# Mutating a nanobody against a YCII-related protein

The target is a YCII-related domain-containing protein from *Spirosoma*.

Target sequence: MKYVIHAYDHPASLDRRMAVRPAHLDYVRQLKANGQFILGGALLDPDGQMIGSMLMLELESDEQLRQYLLTDPYIVERVWDRIDVKPFRQADV

Starting nanobody, numbered sequentially along the chain: QVQLQESGGGLVQAGGSLRLSCAASGRTSSIYTIGWFRQAPGKEREFVAAIKLSDGSTKYVDSVKGRFTISRDNSKNTVYLEMNSLKPEDTAVYYCGAVPFRTTGLTISEIYLYWGQGTQVTVSS

The predicted pose of the binder on its target:
């Protein structure tokens, strides 16, 4: 199952985001090595400042999604304030 | 890192009332939402009600609106589900779950990262 994750940072959390980012990217590289990362990156405001994240993951079970939500450094270190998760079906084009 | 314990289940006649409790312990300051789900034998776990701890706002599944009330005890990290006018179709194991982040998808069980062990509610005719 594919999932789309939209996450939004706490107000005034850019310094925390930058401090945690190396751990987050290392975790995403592990997801990619396991075939569980499709794409992702930072959401930007109009001035190009990072204000959140979008990730698309390929997961085999609800338990894998739960483990992701327990593990991502941006979640554990409270960089993200709001996290919205949707099951996703890619259009056939 | 968050532990949840349900209590208050039991056997009750149709039309009766029960009050369930969900006591949270551990890192409770990280909890944004507590919700109740239920699972009848041979069925999937279904959403019943949720409360956001920051502002007390609530959400209910339509089948329980007007009969069930979710509330919070601010002094004890405890959430209650007051169930009135109970029907045989309310028979299930009731689980409380906790969401450690802000979200809009309160009915999606996969985002509830911590769960209690469940409490049985049986409504006889």
């Amino acid at each position: 199952m594919k999932y789309v994750i939209h996450a939004y940072d706490h107000p005034a959390s850019l310094d925390r985001r930058m401090a945690v980012r190396p751990a987050h990217l290392d975790y995403v590289r592990q997801l990619k090595a396991n075939g569980q990362f499709i794409l992702g990156g930072a959401l930007l405001d109009p001035d190009g400042q990072m204000i959140g994240s979008m990730l698309m993951l390929e997961l085999e079970s609800d338990e894998q999604l739960r483990q992701y939500l327990l593990t991502d450094p941006y979640i554990v270190e409270r960089v993200w304030d709001r996290i919205d998760v949707k099951p996703f079906r890619q259009a056939d084009v | 890192q968050v532990q949840l314990q349900e209590s208050g289940g039991g056997l009750v006649q149709a039309g009766g009332s029960l009050r369930l409790s969900c006591a949270a312990s551990g890192r409770t300051s990280s909890i944004y939402t507590i919700g109740w789900f239920r699972q009848a034998p041979g069925k999937e776990r279904e959403f019943v009600a949720a409360i956001k701890l920051s502002d007390g706002s609530t959400k209910y599944v339509d089948s329980v609106k007007g009969r069930f009330t979710i509330s919070r005890d601010n002094s004890k990290n405890t959430v209650y589900l007051e169930m009135n006018s109970l029907k045989p179709e309310d028979t299930a194991v009731y689980y409380c779950g906790a969401v450690p982040f802000r979200t809009t998808g309160l009915t999606i069980s996969e985002i509830y990262l911590y769960w209690g062990q469940g409490t049985q509610v049986t409504v006889s005719s």

Every structure and effect on binding here is a computed estimate, not a measurement.

## Trial 1

What happens to binding in the Y32H/Y112E/L113Q variant?

It is predicted to fall far below the starting design, the first baseline. Binder Leu113 in CDR3 rests against Leu69 and Leu70 on a target helix, while binder Tyr32 and Tyr112 only graze the target. A polar glutamine may suit those leucines poorly, but the variant cannot be placed reliably and the cause is not isolated.

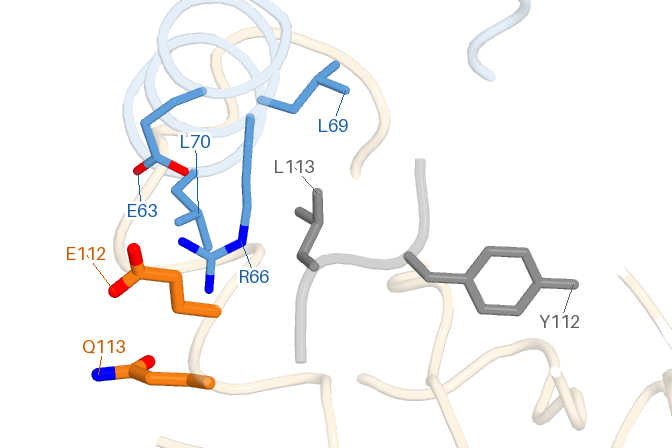
L113Q and Y112E overlaid on the baseline pose near target Arg66, Leu69 and Leu70, with old side chains gray, new ones orange and target residues blue. Each close-up shows one of several predicted models, with close polar atoms joined by dashes; the text follows the consensus of the predictions, so the two can differ.

## Trial 2

Does R102L/T104N/L113F favour binding or disfavour it?

It strongly disfavours predicted binding, and no dependable pose emerges. In the baseline, binder Arg102 forms a salt bridge with target Asp81, and binder Thr104 hydrogen-bonds to target Asp84. Disturbing this polar pairing along the target's strand could be costly, as could the bulkier ring at 113.

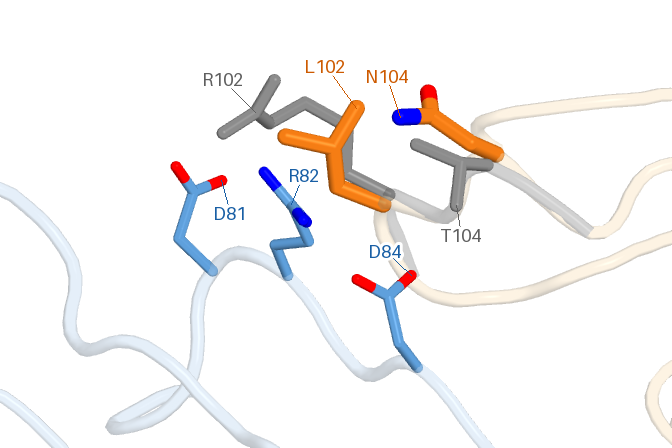
R102L and T104N overlaid on the baseline pose beside target Asp81, Arg82 and Asp84.

## Trial 3

Is V99I/I108R favourable or unfavourable for binding?

Very unfavourable, by prediction. Binder Val99 has no lasting target contact, and Ile108 just brushes target Val85. Arginine may be unwelcome by that nonpolar spot, or isoleucine may distort CDR3; without a trustworthy complex, both are guesses.

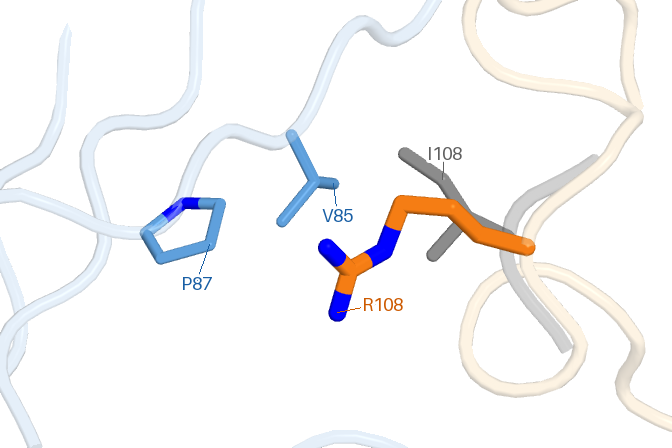
I108R overlaid on the baseline pose near target Val85 and Pro87.

## Trial 4

Would V99Q/R102K/Y112R hurt the binder's grip on the target?

Yes, the modelled grip is far weaker, with no settled pose. Lysine keeps the charge at 102, so suspicion leans toward the others: binder Arg112 could repel target Arg66, and Gln99 could unsettle the loop.

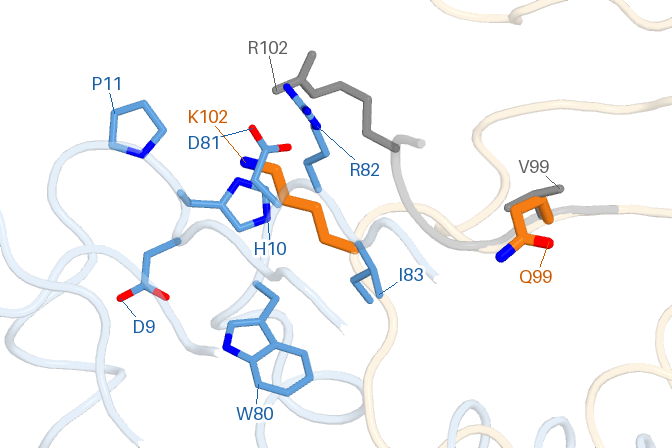
R102K and V99Q overlaid on the baseline pose, with target His10, Trp80, Asp81 and Arg82.

## Trial 5

Assuming Y112R/L113R/Y114V were built, would it beat the baseline at binding?

Probably not; it is expected to fall far short, and its placement is uncertain. The original residues face target Arg66, Leu69 and Leu70. Arginines seem a poor match for a helix surface that offers leucines and a positive charge.

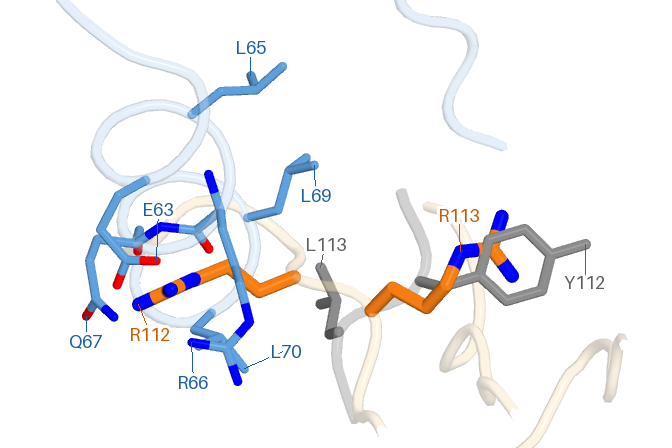
L113R and Y112R overlaid on the baseline pose against target Arg66, Leu69 and Leu70.

## Trial 6

What happens to binding with S54N/R102Q/L106Y?

It is predicted to stay about level, so the baseline stands. Binder Gln102 keeps the backbone hydrogen bonds to target Asp81 and Ile83, and replaces the salt bridge with a hydrogen bond to Asp81. A neutral polar side chain apparently suffices here. Binder positions 54 and 106 make no regular contact before or after.

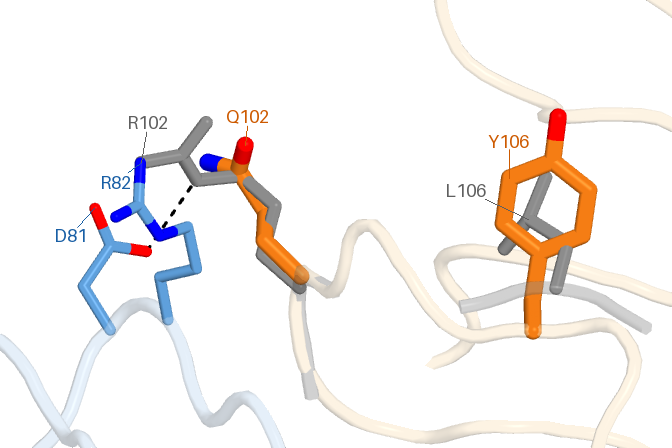
R102Q and L106Y, with target Asp81 and Arg82.

## Trial 7

Does S54N/V99E/L106Y favour binding or disfavour it?

It heavily disfavours computed binding, leaving no credible pose. S54N and L106Y are tolerated in trial 6, which points to V99E. Contacts do not explain the loss; binder Val99 may instead support the shape of CDR3.

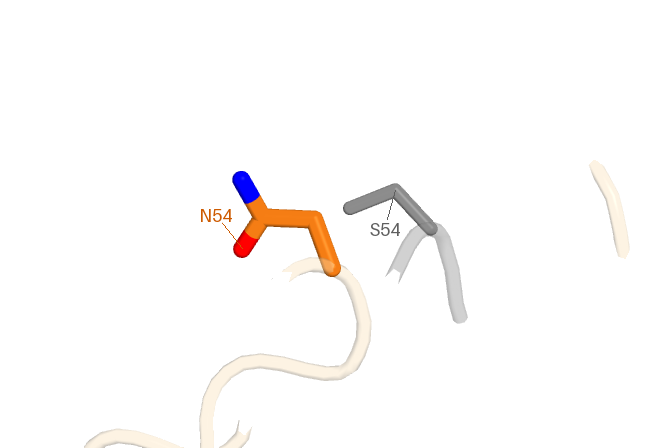
S54N, with no target residue near enough to draw.

## Trial 8

Is Y32L/R102M/Y112S favourable or unfavourable for binding?

Sharply unfavourable in the prediction, which finds no reliable complex. Methionine at binder 102 offers target Asp81 neither a charge nor a side-chain hydrogen-bond donor. The lost tyrosines only skim target His10 and Arg66, but may help brace the binder's loops.

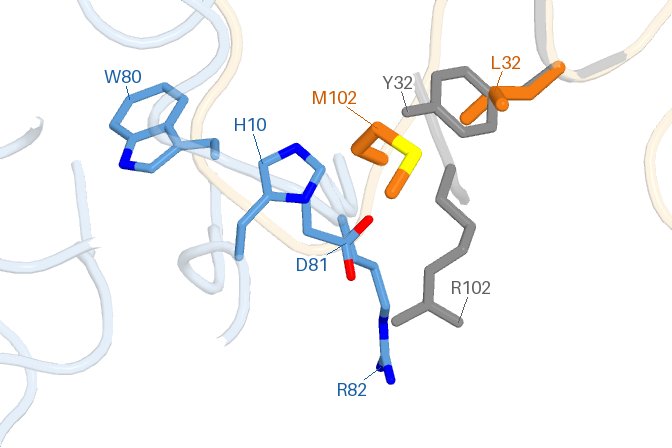
R102M and Y32L overlaid on the baseline pose near target His10, Trp80, Asp81 and Arg82.

## Trial 9

Would R102K/G105E hurt the binder's grip?

No, it is predicted to improve it, and this variant becomes the baseline. Binder Lys102 retains the salt bridge to target Asp81 and the backbone bond to Ile83, though the backbone bond to Asp81 goes. Binder Glu105 reaches target Lys86 with a salt bridge where glycine had no steady partner. That pair may explain the gain, but neither mutation is tested alone.

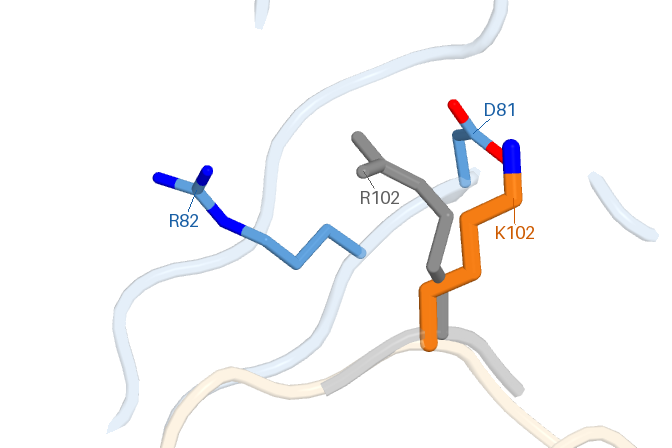
R102K beside target Asp81 and Arg82.

## Trial 10

If K52R/I108L/E110L were built, would it outbind the baseline?

The prediction says yes, and all three mutations carry forward. Binder Glu110 sat near the like-charged target Asp62; Leu110 keeps contact with target Leu65 and adds Val85 and Pro87. Trading repulsion for hydrophobic packing plausibly outweighs binder Ile111 losing its contact with Val85. Binder position 108 still touches only lightly, and 52 stays off the interface.

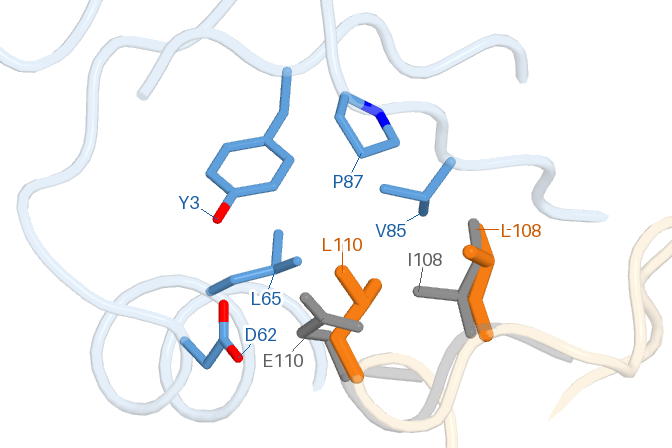
E110L and I108L among target Tyr3, Asp62, Leu65, Val85 and Pro87.

## Trial 11

What happens to binding in the L108F/S109R/L110F variant?

Predicted binding goes up, making this the baseline. Binder Phe108 lies against target Lys86 and Pro87, where leucine hardly reached. Binder Arg109 forms a salt bridge to target Asp62 that serine could not, and Phe110 extends its predecessor's packing to target Tyr3 and Asp62. The rings seem to fill this patch better, while arginine complements its acidic edge.

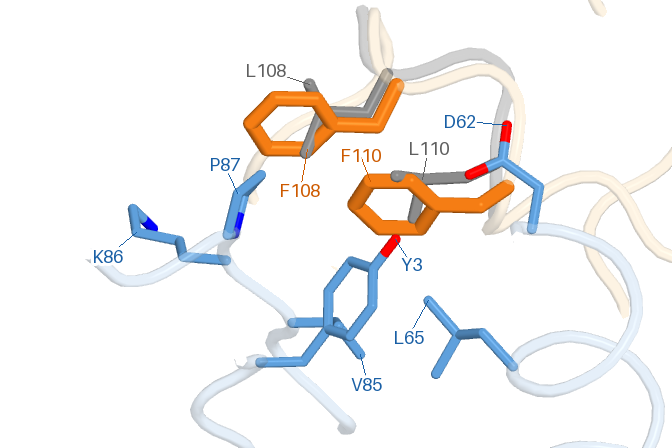
L110F and L108F with target Tyr3, Asp62, Leu65, Val85, Lys86 and Pro87.

## Trial 12

Does Y32W/F110W favour binding or disfavour it?

Disfavours it, as modelled. Binder Trp110 loses target Tyr3 and Val85, suggesting it is too large to sit as phenylalanine does, and Trp32 gives up a faint touch on target Arg78. Binder Glu105 regains its bridge to target Lys86, absent in the current baseline, and binder Tyr114 settles on target Leu70, but these do not compensate.

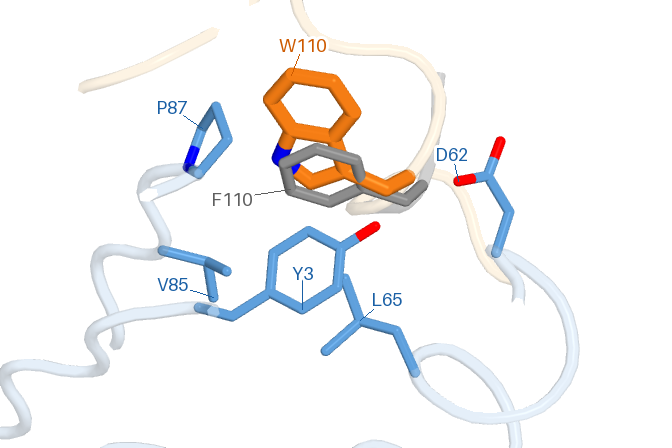
F110W among target Tyr3, Asp62, Leu65, Val85 and Pro87.

## Trial 13

Is F110L/L113Y/Y114S favourable or unfavourable for binding?

It is computed to be highly unfavourable. Binder Leu110 holds only target Asp62 and Leu65, Tyr113 loses target Arg66 and Leu69, and Ser114 no longer reaches target Leu70. Both hydrophobic patches appear less well fitted, even though binder Phe108 spreads to target Tyr3 and Leu65 and the Glu105 bridge returns.

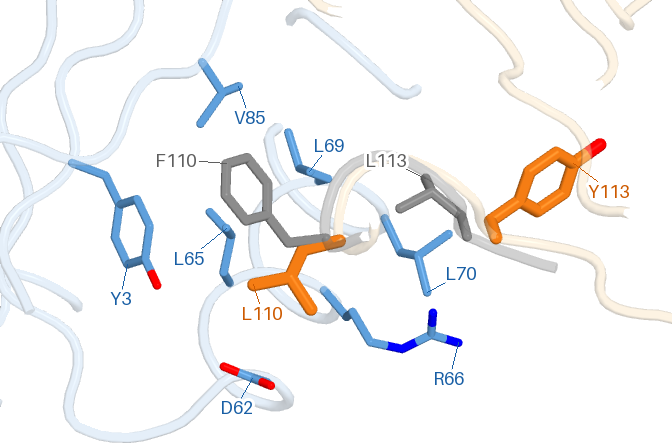
F110L and L113Y with target Tyr3, Leu65, Arg66, Leu69, Leu70 and Val85.

## Trial 14

Would K102Y/R109L/F110Y hurt the binder's grip?

Yes, it is expected to weaken it greatly. Binder Tyr102 and Leu109 forfeit the salt bridges to target Asp81 and Asp62 respectively, and Tyr110 loses target Tyr3. The missing charge pairs are a likely cause, though the added hydroxyl at 110 may contribute.

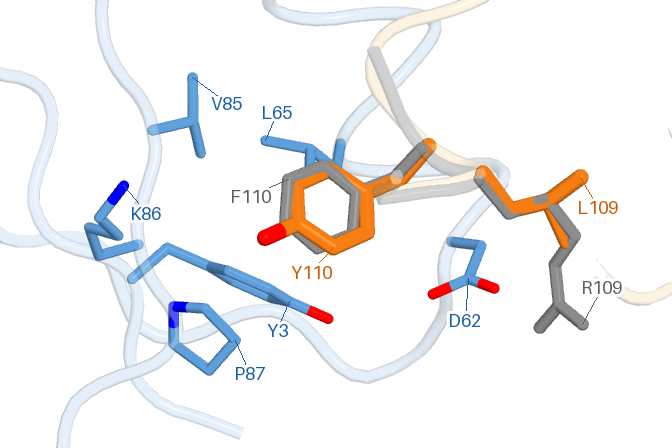
F110Y and R109L near target Tyr3, Asp62, Leu65, Val85 and Pro87.

## Trial 15

Supposing K102V/F108W/L113E were built, would it bind better than the baseline?

Probably not; it is predicted to trail badly, with no convincing pose. Binder Val102 cannot pair with target Asp81, and Glu113 would bring a charge to target Leu69 and Leu70. The effect of the larger ring at 108 cannot be separated out.

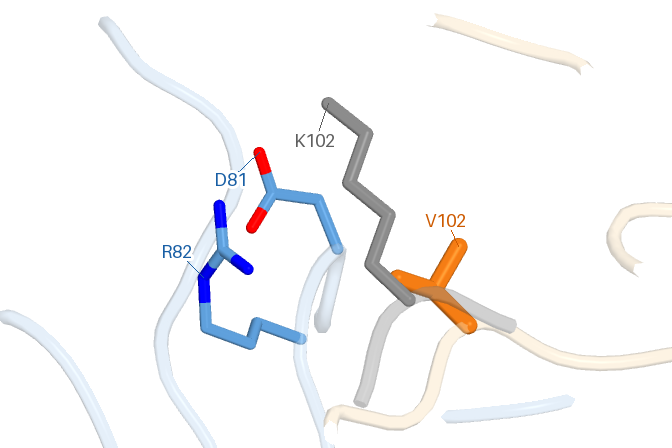
K102V beside target Asp81 and Arg82.

## Trial 16

What happens to binding with K102R/F108R/F110L?

Computed binding drops steeply. Binder Arg102 keeps lysine's contacts, so the lost rings are the likelier cause. Binder Arg108 gains a hydrogen bond to the backbone of target Val85 but leaves Lys86, while binder Leu110 no longer covers target Val85 and Pro87.

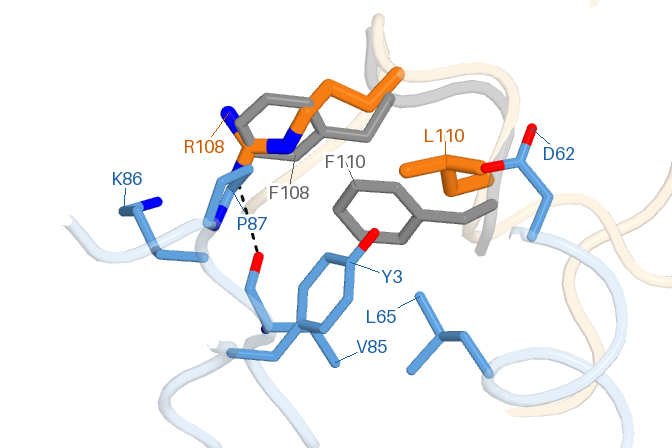
F110L and F108R with target Tyr3, Leu65, Val85, Lys86 and Pro87.

## Trial 17

Does K102R/F108E/R109S favour binding or disfavour it?

It disfavours predicted binding by a wide margin. Binder Glu108 loses target Lys86 and Pro87, Ser109 loses target Asp62, and the unchanged Phe110 slips off target Tyr3, hinting that these neighbours work together. Binder Arg102 still pairs with target Asp81 but also approaches the positive Arg82.

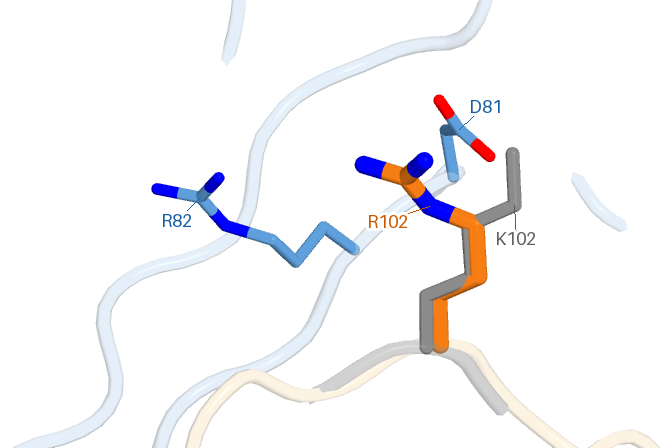
K102R beside target Asp81 and Arg82.

## Trial 18

Is Y32A/T103S/L113R favourable or unfavourable for binding?

Strongly unfavourable as modelled, and the binder's position is unresolved. Binder Arg113 would put a charge against target Leu69 and Leu70, a plausible cause. Serine could in principle keep binder Thr103's hydrogen bonds to target Ile83 and Asp84, and Tyr32 only grazes target Arg78, but neither mutation is cleared.

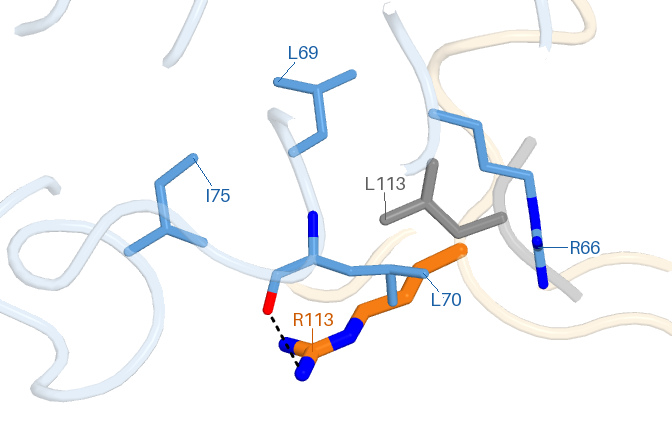
L113R overlaid on the baseline pose near target Arg66, Leu69, Leu70 and Ile75.

## What does this target want from a binder?

The best design comes from trial 11 and carries K52R/R102K/G105E/I108F/S109R/E110F. It is predicted to bind far better than the start, through a confidently modelled interface.

Final sequence: QVQLQESGGGLVQAGGSLRLSCAASGRTSSIYTIGWFRQAPGKEREFVAAIRLSDGSTKYVDSVKGRFTISRDNSKNTVYLEMNSLKPEDTAVYYCGAVPFKTTELTFRFIYLYWGQGTQVTVSS

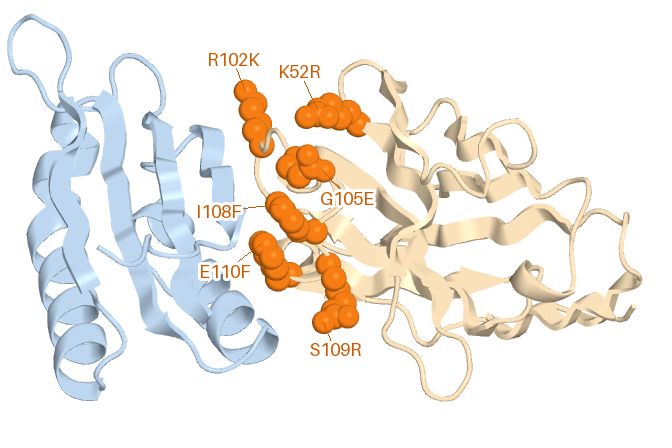
The final complex, with the target pale blue, the binder pale orange and side chains that differ from the start as orange spheres.

The predictions favour a CDR3 that spans the target's strand and neighbouring helix. Along the strand, they favour polar partners: lysine, arginine or glutamine at binder 102 for target Asp81, and binder Thr103 and Thr104 for target Asp84, with hydrogen bonds to the backbone of target Ile83.

Beside these, they favour well-sized hydrophobic residues. Binder Phe101 meets target Leu69 and Ile83, Phe108 covers target Lys86 and Pro87, Phe110 fits among target Tyr3, Leu65, Val85 and Pro87, and Leu113 lies on target Leu69 and Leu70. Binder Arg109 supplies a positive partner for target Asp62.

They argue against an acid near target Asp62, a hydrophobic residue at binder 102, a charge at 108, or swapping Phe110 for leucine, tyrosine or tryptophan. Every variant that replaces binder Val99, Tyr32, Tyr112 or Leu113 also fares worse, although the first three make little or no target contact. Since all mutations come in groups, these preferences remain inferences.